# An antibody Fv against an Actinomycetes antibiotic biosynthesis monooxygenase

The starting design is an antibody Fv that sets loops from both VH and VL against its target, an antibiotic biosynthesis monooxygenase from Actinomycetes.

Starting design: VH: QVQLVQSGAEVKKPGSSVKVSCKASGGNFKVYDIHWVRQAPGQGLEYLGYIFPADGDTNYNEKFKGRVTITADKSTSTAYMELSSLRSEDTAVYYCARITGLLYPFELGYWGQGTMVTVSS VL: DVVMTQSPLSLPVTLGQPASISCRSSQSLELYLGISALYWFQQRPGQSPRRLIYKSSFRDSGVPDRFSGSGSGTDFTLKISRVEAEDVGVYYCMQGLKSPPTFGQGTKLEIK

Target: MSADQQARPADQQSRPADQQSRPALPTTPVRVVVWYRAPSSDAAAVETAYHEVSRTLEGTPGLLSNELLRSATDKASFAVMSHWESGQAFDTWERGPSHQASTAPLVPYLDRAPDRRFELYEVTAAY

Predicted starting complex, target first:
């Protein structure tokens, strides 16, 4: 179990003042949920795009796995749940140049109804 | 390198309309929202709305709903903002901006040079 | 709409001295632990806004390390550790959590 959230490696580059001046992203595993909606004209659109995106994500640093979930009560509603080594790994990828190319097939279906288009969860316990 | 180049300055009479263009280069135009923000002379920044170019979906600040129309032309990588029923208080520099992150809808990291619109009789 | 309040609105500073600009929001801007949807922009005279800080504390590429952002929830600060002549301009905070995004009134930084 990797729930050691207090254990940040001591390193030669970090100093207490630098770390006090900015927030730290989680160093523990995180899960990221992004919501999508299939158009009524193409019920398979999100599933097709997800498979295309997932093939291009192989080897992404810090990405442990990802899944496509379909709502049991709304068949047009989907979530992609990705599992990351750390919040920093996700943030680095999300801000990086390959993120645009990798996720482009899914972007047209991003559920824009919520003000927040994703959620990030820190894993604080697992059995 | 992402660049946003806007159309030139405009002088308009009250009651007319203005359409400002914003040509994007150096990125995937279809998948990044284009936002519009204005600034009256000597004043702060005021948000107008955005468009998602891939499907033309728009979201407008309620303050401007009914007067603002935002469109995009994917073939030329150009977004447009049209403001109708112009008044003297619409005199401002109009900026377009593009987001940097796809999951955070308001991360306005790239800005056009601005377009001065002057409304006077 | 989320109200963003900056202080001070006018900030005369001696070259080489620090500067600090406060921004408060009418509601929490927190996205997740320590990360808030709060952005800082610099507008030099006659120029477009330039983003300096995103997600409350992350510097954009090319922004000098004398600029730092801090705070979470409702209270945020932009600091300039040693003001230089090219830092003259107006600084805006912006919240990006709720639609429509809203800006603070601006803080005019001048060399005295």
């Amino acid at each position: 179990m990797s729930a050691d959230q207090q254990a940040r490696p001591a390193d030669q580059q970090s100093r207490p003042a630098d770390q006090q001046s900015r927030p730290a992203l989680p160093t523990t595993p995180v899960r990221v949920v992004v919501w999508y909606r299939a158009p009524s004209s193409d019920a398979a659109a999100v599933e097709t795009a997800y498979h295309e995106v997932s093939r291009t994500l192989e080897g992404t640093p810090g990405l442990l796995s990802n899944e496509l979930l379909r709502s049991a009560t709304d068949k047009a509603s989907f979530a992609v749940m990705s599992h990351w080594e750390s919040g920093q790994a996700f943030d680095t990828w999300e801000r990086g140049p390959s993120h645009q190319a990798s996720t482009a097939p899914l972007v047209p279906y991003l559920d824009r109804a919520p003000d927040r288009r994703f959620e990030l969860y820190e894993v604080t316990a697992a059995y | 390198q992402v660049q946003l180049v806007q159309s030139g300055a405009e002088v308009k009479k009250p009651g007319s309309s203005v359409k400002v263009s914003c040509k994007a280069s150096g990125g995937n135009f279809k998948v990044y929202d284009i936002h519009w923000v204005r600034q009256a002379p000597g004043q702060g920044l005021e948000y107008l709305g955005y468009i998602f170019p891939a499907d033309g979906d728009t979201n407008y600040n309620e303050k401007f709903k009914g007067r603002v129309t935002i469109t995009a032309d994917k073939s030329t990588s150009t977004a447009y903002m049209e403001l109708s029923s112009l008044r003297s208080e619409d005199t401002a520099v109009y900026y377009c901006a593009r987001i940097t992150g796809l999951l955070y809808p308001f991360e306005l990291g790239y800005w056009g040079q601005g377009t001065m619109v002057t409304v006077s009789s | 709409d989320v109200v963003m309040t900056q202080s001070p609105l006018s900030l005369p500073v001696t070259l080489g001295q620090p500067a600090s600009i406060s921004c408060r929001s009418s509601q929490s801007l927190e996205l997740y632990l320590g990360i808030s949807a709060l952005y800082w922009f610099q507008q030099r005279p006659g120029q477009s806004p330039r983003r300096l800080i995103y997600k409350s504390s992350f510097r954009d590429s090319g922004v000098p390390d004398r600029f730092s952002g801090s705070g979470s929830g409702t209270d945020f600060t932009l600091k300039i550790s040693r003001v230089e002549a090219e830092d003259v301009g107006v600084y805006y905070c912006m919240q990006g959590l709720k639609s429509p995004p809203t800006f603070g009134q601006g803080t005019k930084l001048e060399i005295k």

Numbering runs sequentially along each chain, not by an antibody scheme. VH Val31, Phe52 and Leu102 gather around Val107 on a target helix, while VH Leu103 and Tyr104 cover Phe118 on a target strand. VH Asp33 forms salt bridges with target Arg112 and Arg117, and VL Tyr32 rests on target Leu25 and Leu120. None of these binders has been made or assayed, so all structures and outcomes are predictions.

## CDR-H1 and CDR-L2

Q: VH Val31, in CDR-H1, lies against target Val107. How should V31L affect complex formation?

A: Complex formation is predicted to be favoured, and this mutant becomes the working design. Leucine keeps the contact with target Val107 and also reaches Ala104 and Pro108. Its extra length probably lets it cover more of this nonpolar patch. The pose shifts too, bringing VL Tyr32 onto target Phe118 and VL Phe58 onto target Arg22.

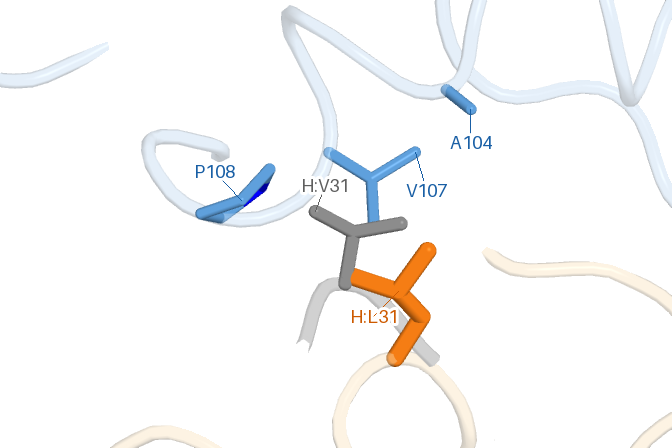
VH V31L, with the old side chain in gray, the new one in orange, and target Ala104, Val107 and Pro108 in blue. Throughout, dashed lines are the polar contacts of just the one model drawn; a bond that most other predictions lack is treated as absent in the text.

Q: VL Arg59, in CDR-L2, only grazes target Ala17 and Asp18. What happens to binding in the R59K mutant?

A: Predicted binding stays put, and the working design keeps arginine. Lysine merely brushes target Arg15. Exchanging one long, positive side chain for another probably matters little at the rim of the interface.

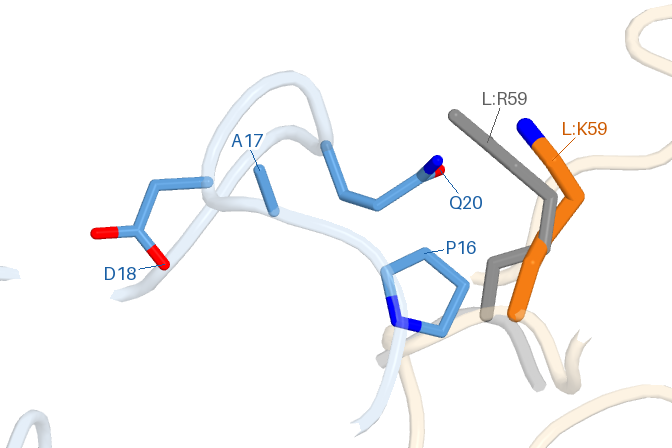
VL R59K beside target Pro16, Ala17, Asp18 and Gln20.

## The CDR3 loops and CDR-H1

Q: In the working design, VH Tyr104 of CDR-H3 rests on target Glu94 and Phe118. Does Y104R reduce affinity?

A: Yes, modelled affinity decreases, so tyrosine stays. Arginine still touches target Phe118 but forms no salt bridge with Glu94. VL Leu31 also loses a backbone hydrogen bond to target Arg116, and VL Phe58 leaves target Arg22. An aromatic ring seems to suit this spot better than a flexible, charged chain.

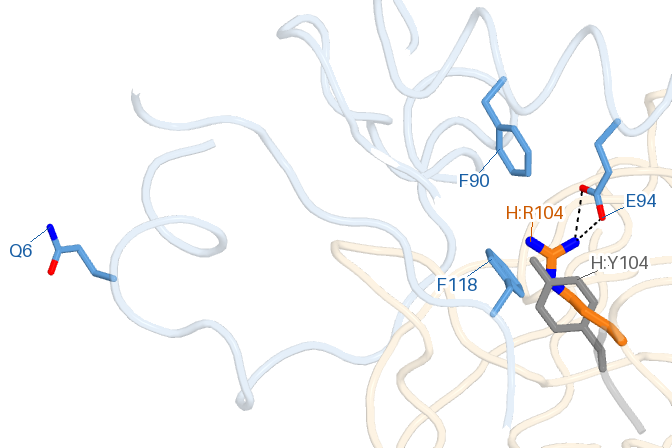
VH Y104R near target Phe90, Glu94 and Phe118.

Q: VL Leu97, in CDR-L3, makes only glancing contact with target Arg116. What is the likely effect of L97P?

A: A loss in binding is predicted, and the substitution is dropped. Proline finds no lasting contact, and the links from VL Leu31 to target Arg116 and from VL Phe58 to target Arg22 disappear. Proline restricts the backbone, so it may disturb how neighbouring loops meet the target.

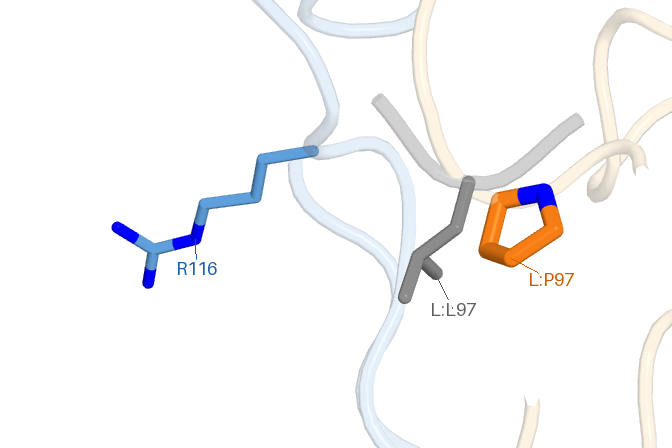
VL L97P next to target Arg116.

Q: VH Leu31 covers target Ala104, Val107 and Pro108, and VH Leu103 sits on target Val34 and Phe118. Does combining L31K with L103R enhance binding?

A: No, predicted binding falls sharply, and both leucines stay. The mutant cannot be placed reliably on the target, so its contacts are unknown. Forcing charges onto two nonpolar patches is a plausible cause, since charged groups resist losing their surrounding water. The damage cannot be assigned to either substitution alone.

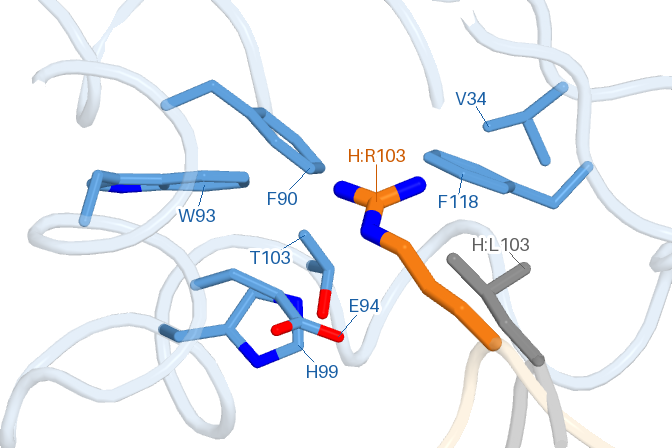
VH L103R among target residues including Val34, Phe90, Trp93 and Phe118.

Q: VH Asp33 pairs with target Arg112 and Arg117, and VH Leu102 touches target Val107. If we make D33G and L102P together, do we lose affinity?

A: No, computed affinity is about the same, and the working design is unchanged. Glycine gives up both salt bridges, but the pose shifts and VH Asp55 and Asp57 pair with target Arg112. Proline touches target Val107 and Leu110 and makes a backbone hydrogen bond to Arg117, while VH Leu103 also reaches target Leu110. These gains may offset the loss, so D33G alone is not necessarily harmless.

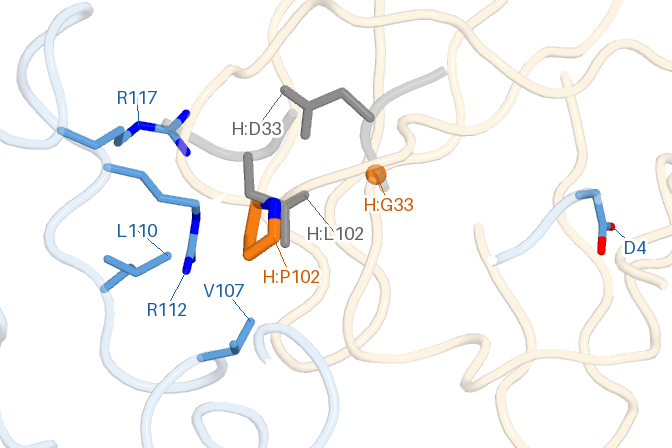
VH D33G and L102P with target Val107, Leu110, Arg112 and Arg117.

## Around target Glu94 and Arg95

Q: VH Gly101, in CDR-H3, has no regular partner on the target. How should G101N affect complex formation?

A: It is predicted to leave complex formation essentially unaffected, so glycine remains. Asparagine makes a hydrogen bond to target Glu94, which may only repay the bonds both groups give up with water.

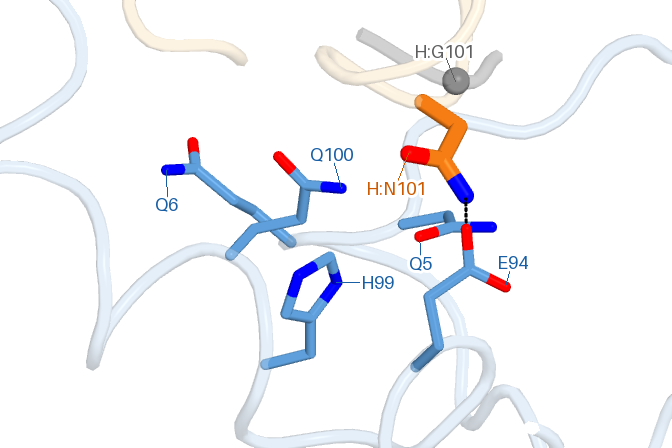
VH G101N near target Glu94, His99 and Gln100.

Q: VL Phe58, in CDR-L2, lies against target Arg22 and Arg95. What happens to binding in the F58E mutant?

A: Binding is expected to hold level, and the substitution is not kept. Glutamate forms salt bridges with both arginines and still leans on target Arg95, but the framework residue VL Tyr54 loses its contact there. Charge pairing appears to replace aromatic packing of similar worth.

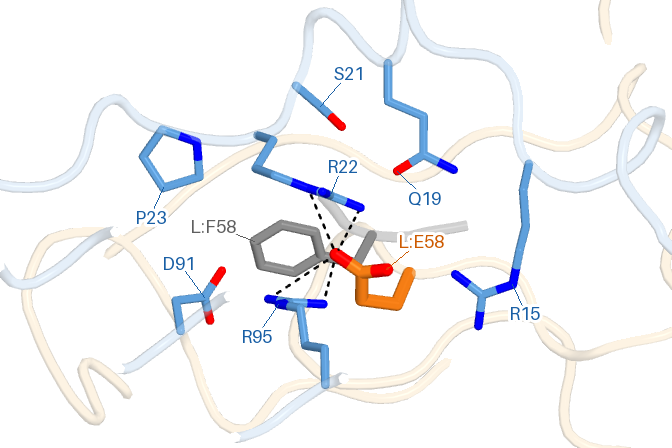
VL F58E with target Arg22, Asp91 and Arg95.

## CDR-H2, CDR-H3 and the VL loops

Q: VH Phe52, in CDR-H2, rests against target Arg112. Does F52Y reduce affinity?

A: Yes, affinity is predicted to decrease, and phenylalanine stays. Tyrosine touches the same arginine, so the local contact does not explain the drop. The pose shifts and VL Leu31 loses its backbone hydrogen bond to target Arg116, suggesting that accommodating the hydroxyl has a cost elsewhere.

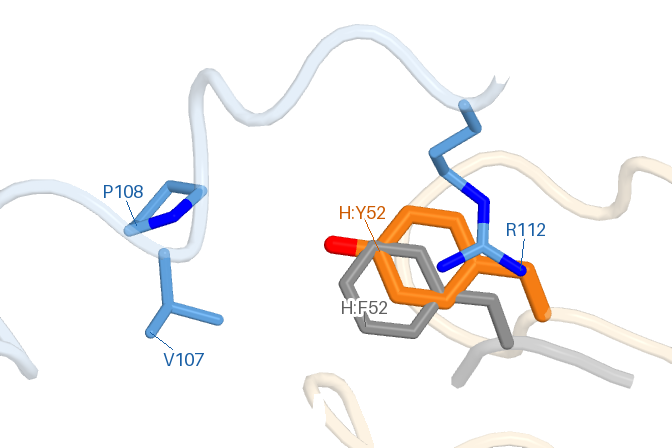
VH F52Y beside target Val107, Pro108 and Arg112.

Q: With VH Phe52 still against target Arg112, what is the likely effect of F52D?

A: A large loss in binding is predicted, and the mutant is set aside. No trustworthy pose emerges from which to read contacts. Aspartate could in principle pair with arginine, but this result and F52Y together suggest that the position prefers a wholly nonpolar ring.

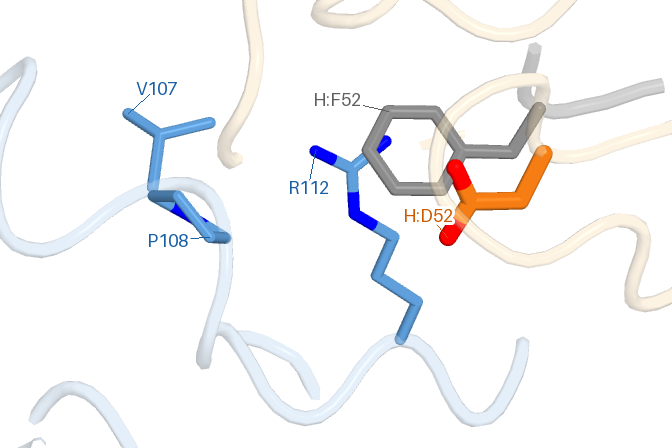
VH F52D beside target Val107, Pro108 and Arg112.

Q: VH Gly101 still makes no stable contact with the target. Does G101D enhance binding?

A: No, modelled binding is about unaltered, and glycine is retained. Aspartate lands near the like charge of target Glu94, which loses its salt bridge with VL Lys55. The contacts do not explain why this costs so little, though the similar outcome with asparagine suggests a tolerant position.

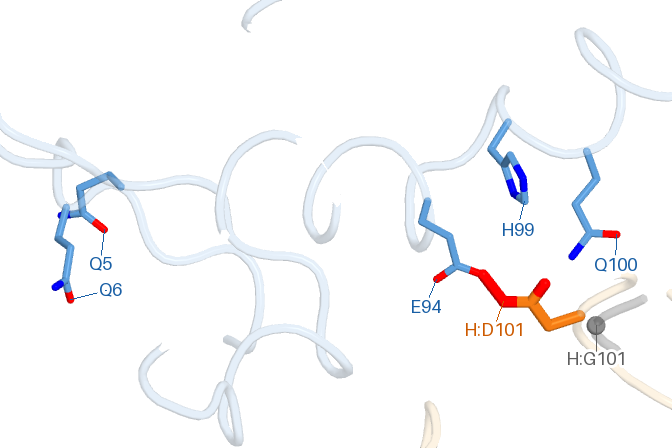
VH G101D near target Glu94, His99 and Gln100.

Q: VH Tyr104 touches target Glu94 and Phe118, and VL Leu33, in CDR-L1, touches target Pro26 and Leu120. If we make VH Y104R and VL L33S, do we lose affinity?

A: Yes, predicted affinity falls, and neither is kept. Arginine holds only target Phe118, and serine trades leucine's packing for a backbone hydrogen bond to target Glu122. VH Leu103 gains target Phe90, but VL Tyr32 leaves target Phe118 and VL Leu31 loses its bond to target Arg116. Y104R is unfavourable alone and may account for the drop; L33S does not rescue it.

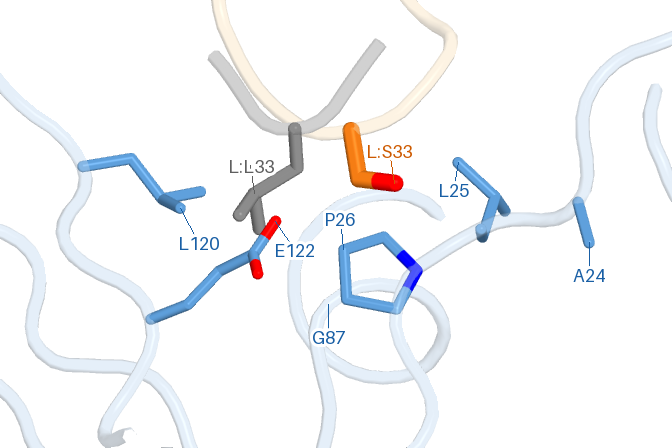
VL L33S with target Leu25, Pro26, Leu120 and Glu122.

Q: VH Ala54, in CDR-H2, makes no sustained contact with the target. How should A54Y affect complex formation?

A: The prediction favours complex formation, and A54Y joins V31L in the working design. Tyrosine reaches target Pro108. Aromatic rings stack well against proline, and this one probably adds buried surface that alanine is too short to supply.

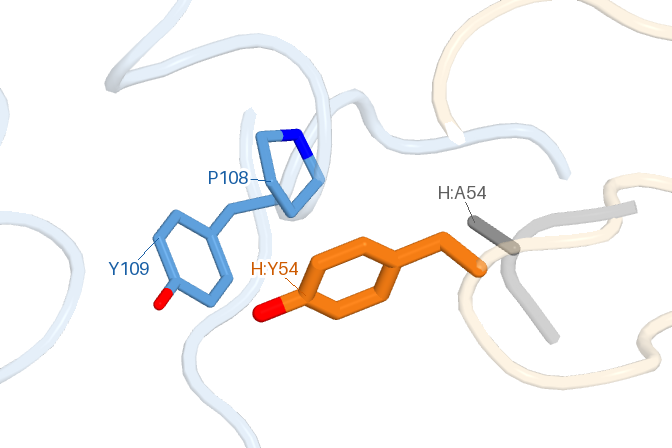
VH A54Y next to target Pro108 and Tyr109.

Q: VL Glu30, in CDR-L1, has a backbone hydrogen bond with target Arg116. What happens to binding in the E30D mutant?

A: Binding is expected to go down, so glutamate stays. Aspartate makes no steady contact, and the hydrogen bonds from VL Leu31 to target Arg116 and from VL Tyr32 to target Asp91 also vanish. With the charge unchanged, the shorter side chain may be altering how the loop sits.

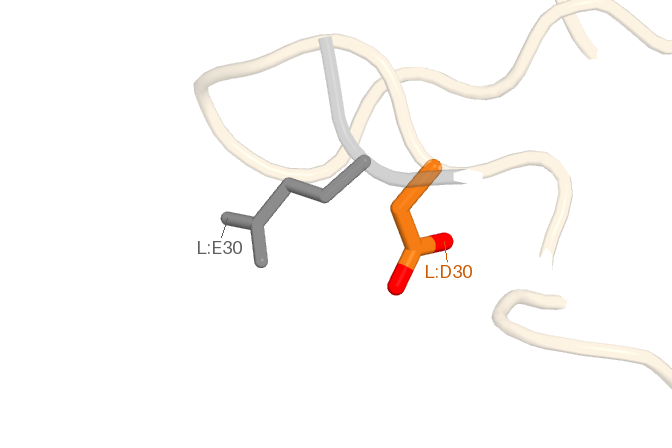
VL E30D, with no target residue near enough to be drawn.

Q: VH Leu102 touches target Gln100 and Val107, and VL Phe58 lies against target Arg22 and Arg95. Does combining VH L102W with VL F58Y reduce affinity?

A: No, computed affinity increases, and both enter the working design. Tryptophan spreads over target Gln100, Thr103, Ala104 and Val107 and makes a backbone hydrogen bond to Arg117. Tyrosine keeps both arginine contacts and adds a hydrogen bond to target Asp91. Broader helix coverage and the added polar bonds could each help, but neither substitution is tried alone.

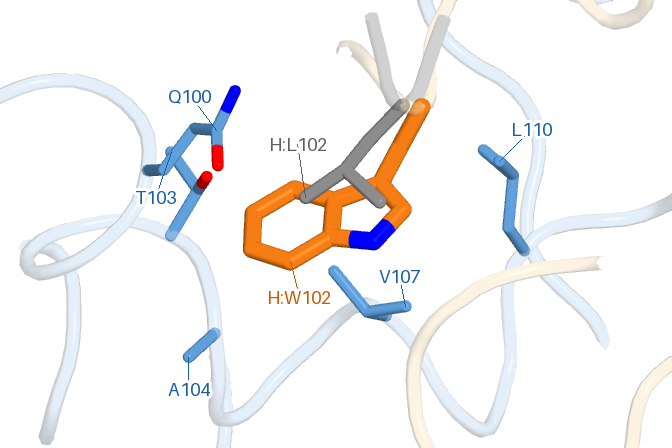
VH L102W with target Gln100, Thr103, Ala104, Val107 and Leu110.

## The whole interface

The best design overall carries VH V31L, A54Y and L102W with VL F58Y. Its interface is modelled with confidence, and it is predicted to bind far better than the starting design.

Final design: VH: QVQLVQSGAEVKKPGSSVKVSCKASGGNFKLYDIHWVRQAPGQGLEYLGYIFPYDGDTNYNEKFKGRVTITADKSTSTAYMELSSLRSEDTAVYYCARITGWLYPFELGYWGQGTMVTVSS VL: DVVMTQSPLSLPVTLGQPASISCRSSQSLELYLGISALYWFQQRPGQSPRRLIYKSSYRDSGVPDRFSGSGSGTDFTLKISRVEAEDVGVYYCMQGLKSPPTFGQGTKLEIK

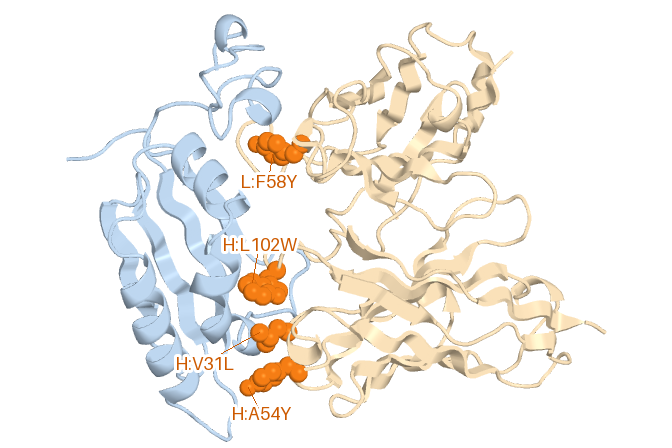
The final complex, with the target in pale blue, the binder in pale orange and the side chains that differ from the start as orange spheres.

The predictions favour generous nonpolar coverage of the target's helical surface from Gln100 to Pro108, with leucine at VH 31, tyrosine at VH 54 and, at least alongside VL Tyr58, tryptophan at VH 102. They also favour phenylalanine at VH 52 against target Arg112, and keeping VH Leu103 and Tyr104 over target Phe118.

Polar contacts surround this core. VH Asp33 pairs with target Arg112 and Arg117, although other contacts may compensate for it, and VL Tyr32 and Tyr58 hydrogen-bond to target Asp91. The backbone bond from VL Leu31 to target Arg116 looks worth preserving, since several mutants with weaker predicted binding lack it. The polar substitutions tried at VH 101 and VL 59, and glutamate at VL 58, offer little.

The predictions argue against charge at VH 52 or 104, or at VH 31 and 103 together. They also disfavour subtler changes that appear to unsettle the fit: a hydroxyl on VH Phe52, proline at VL 97 and a shorter acid at VL 30.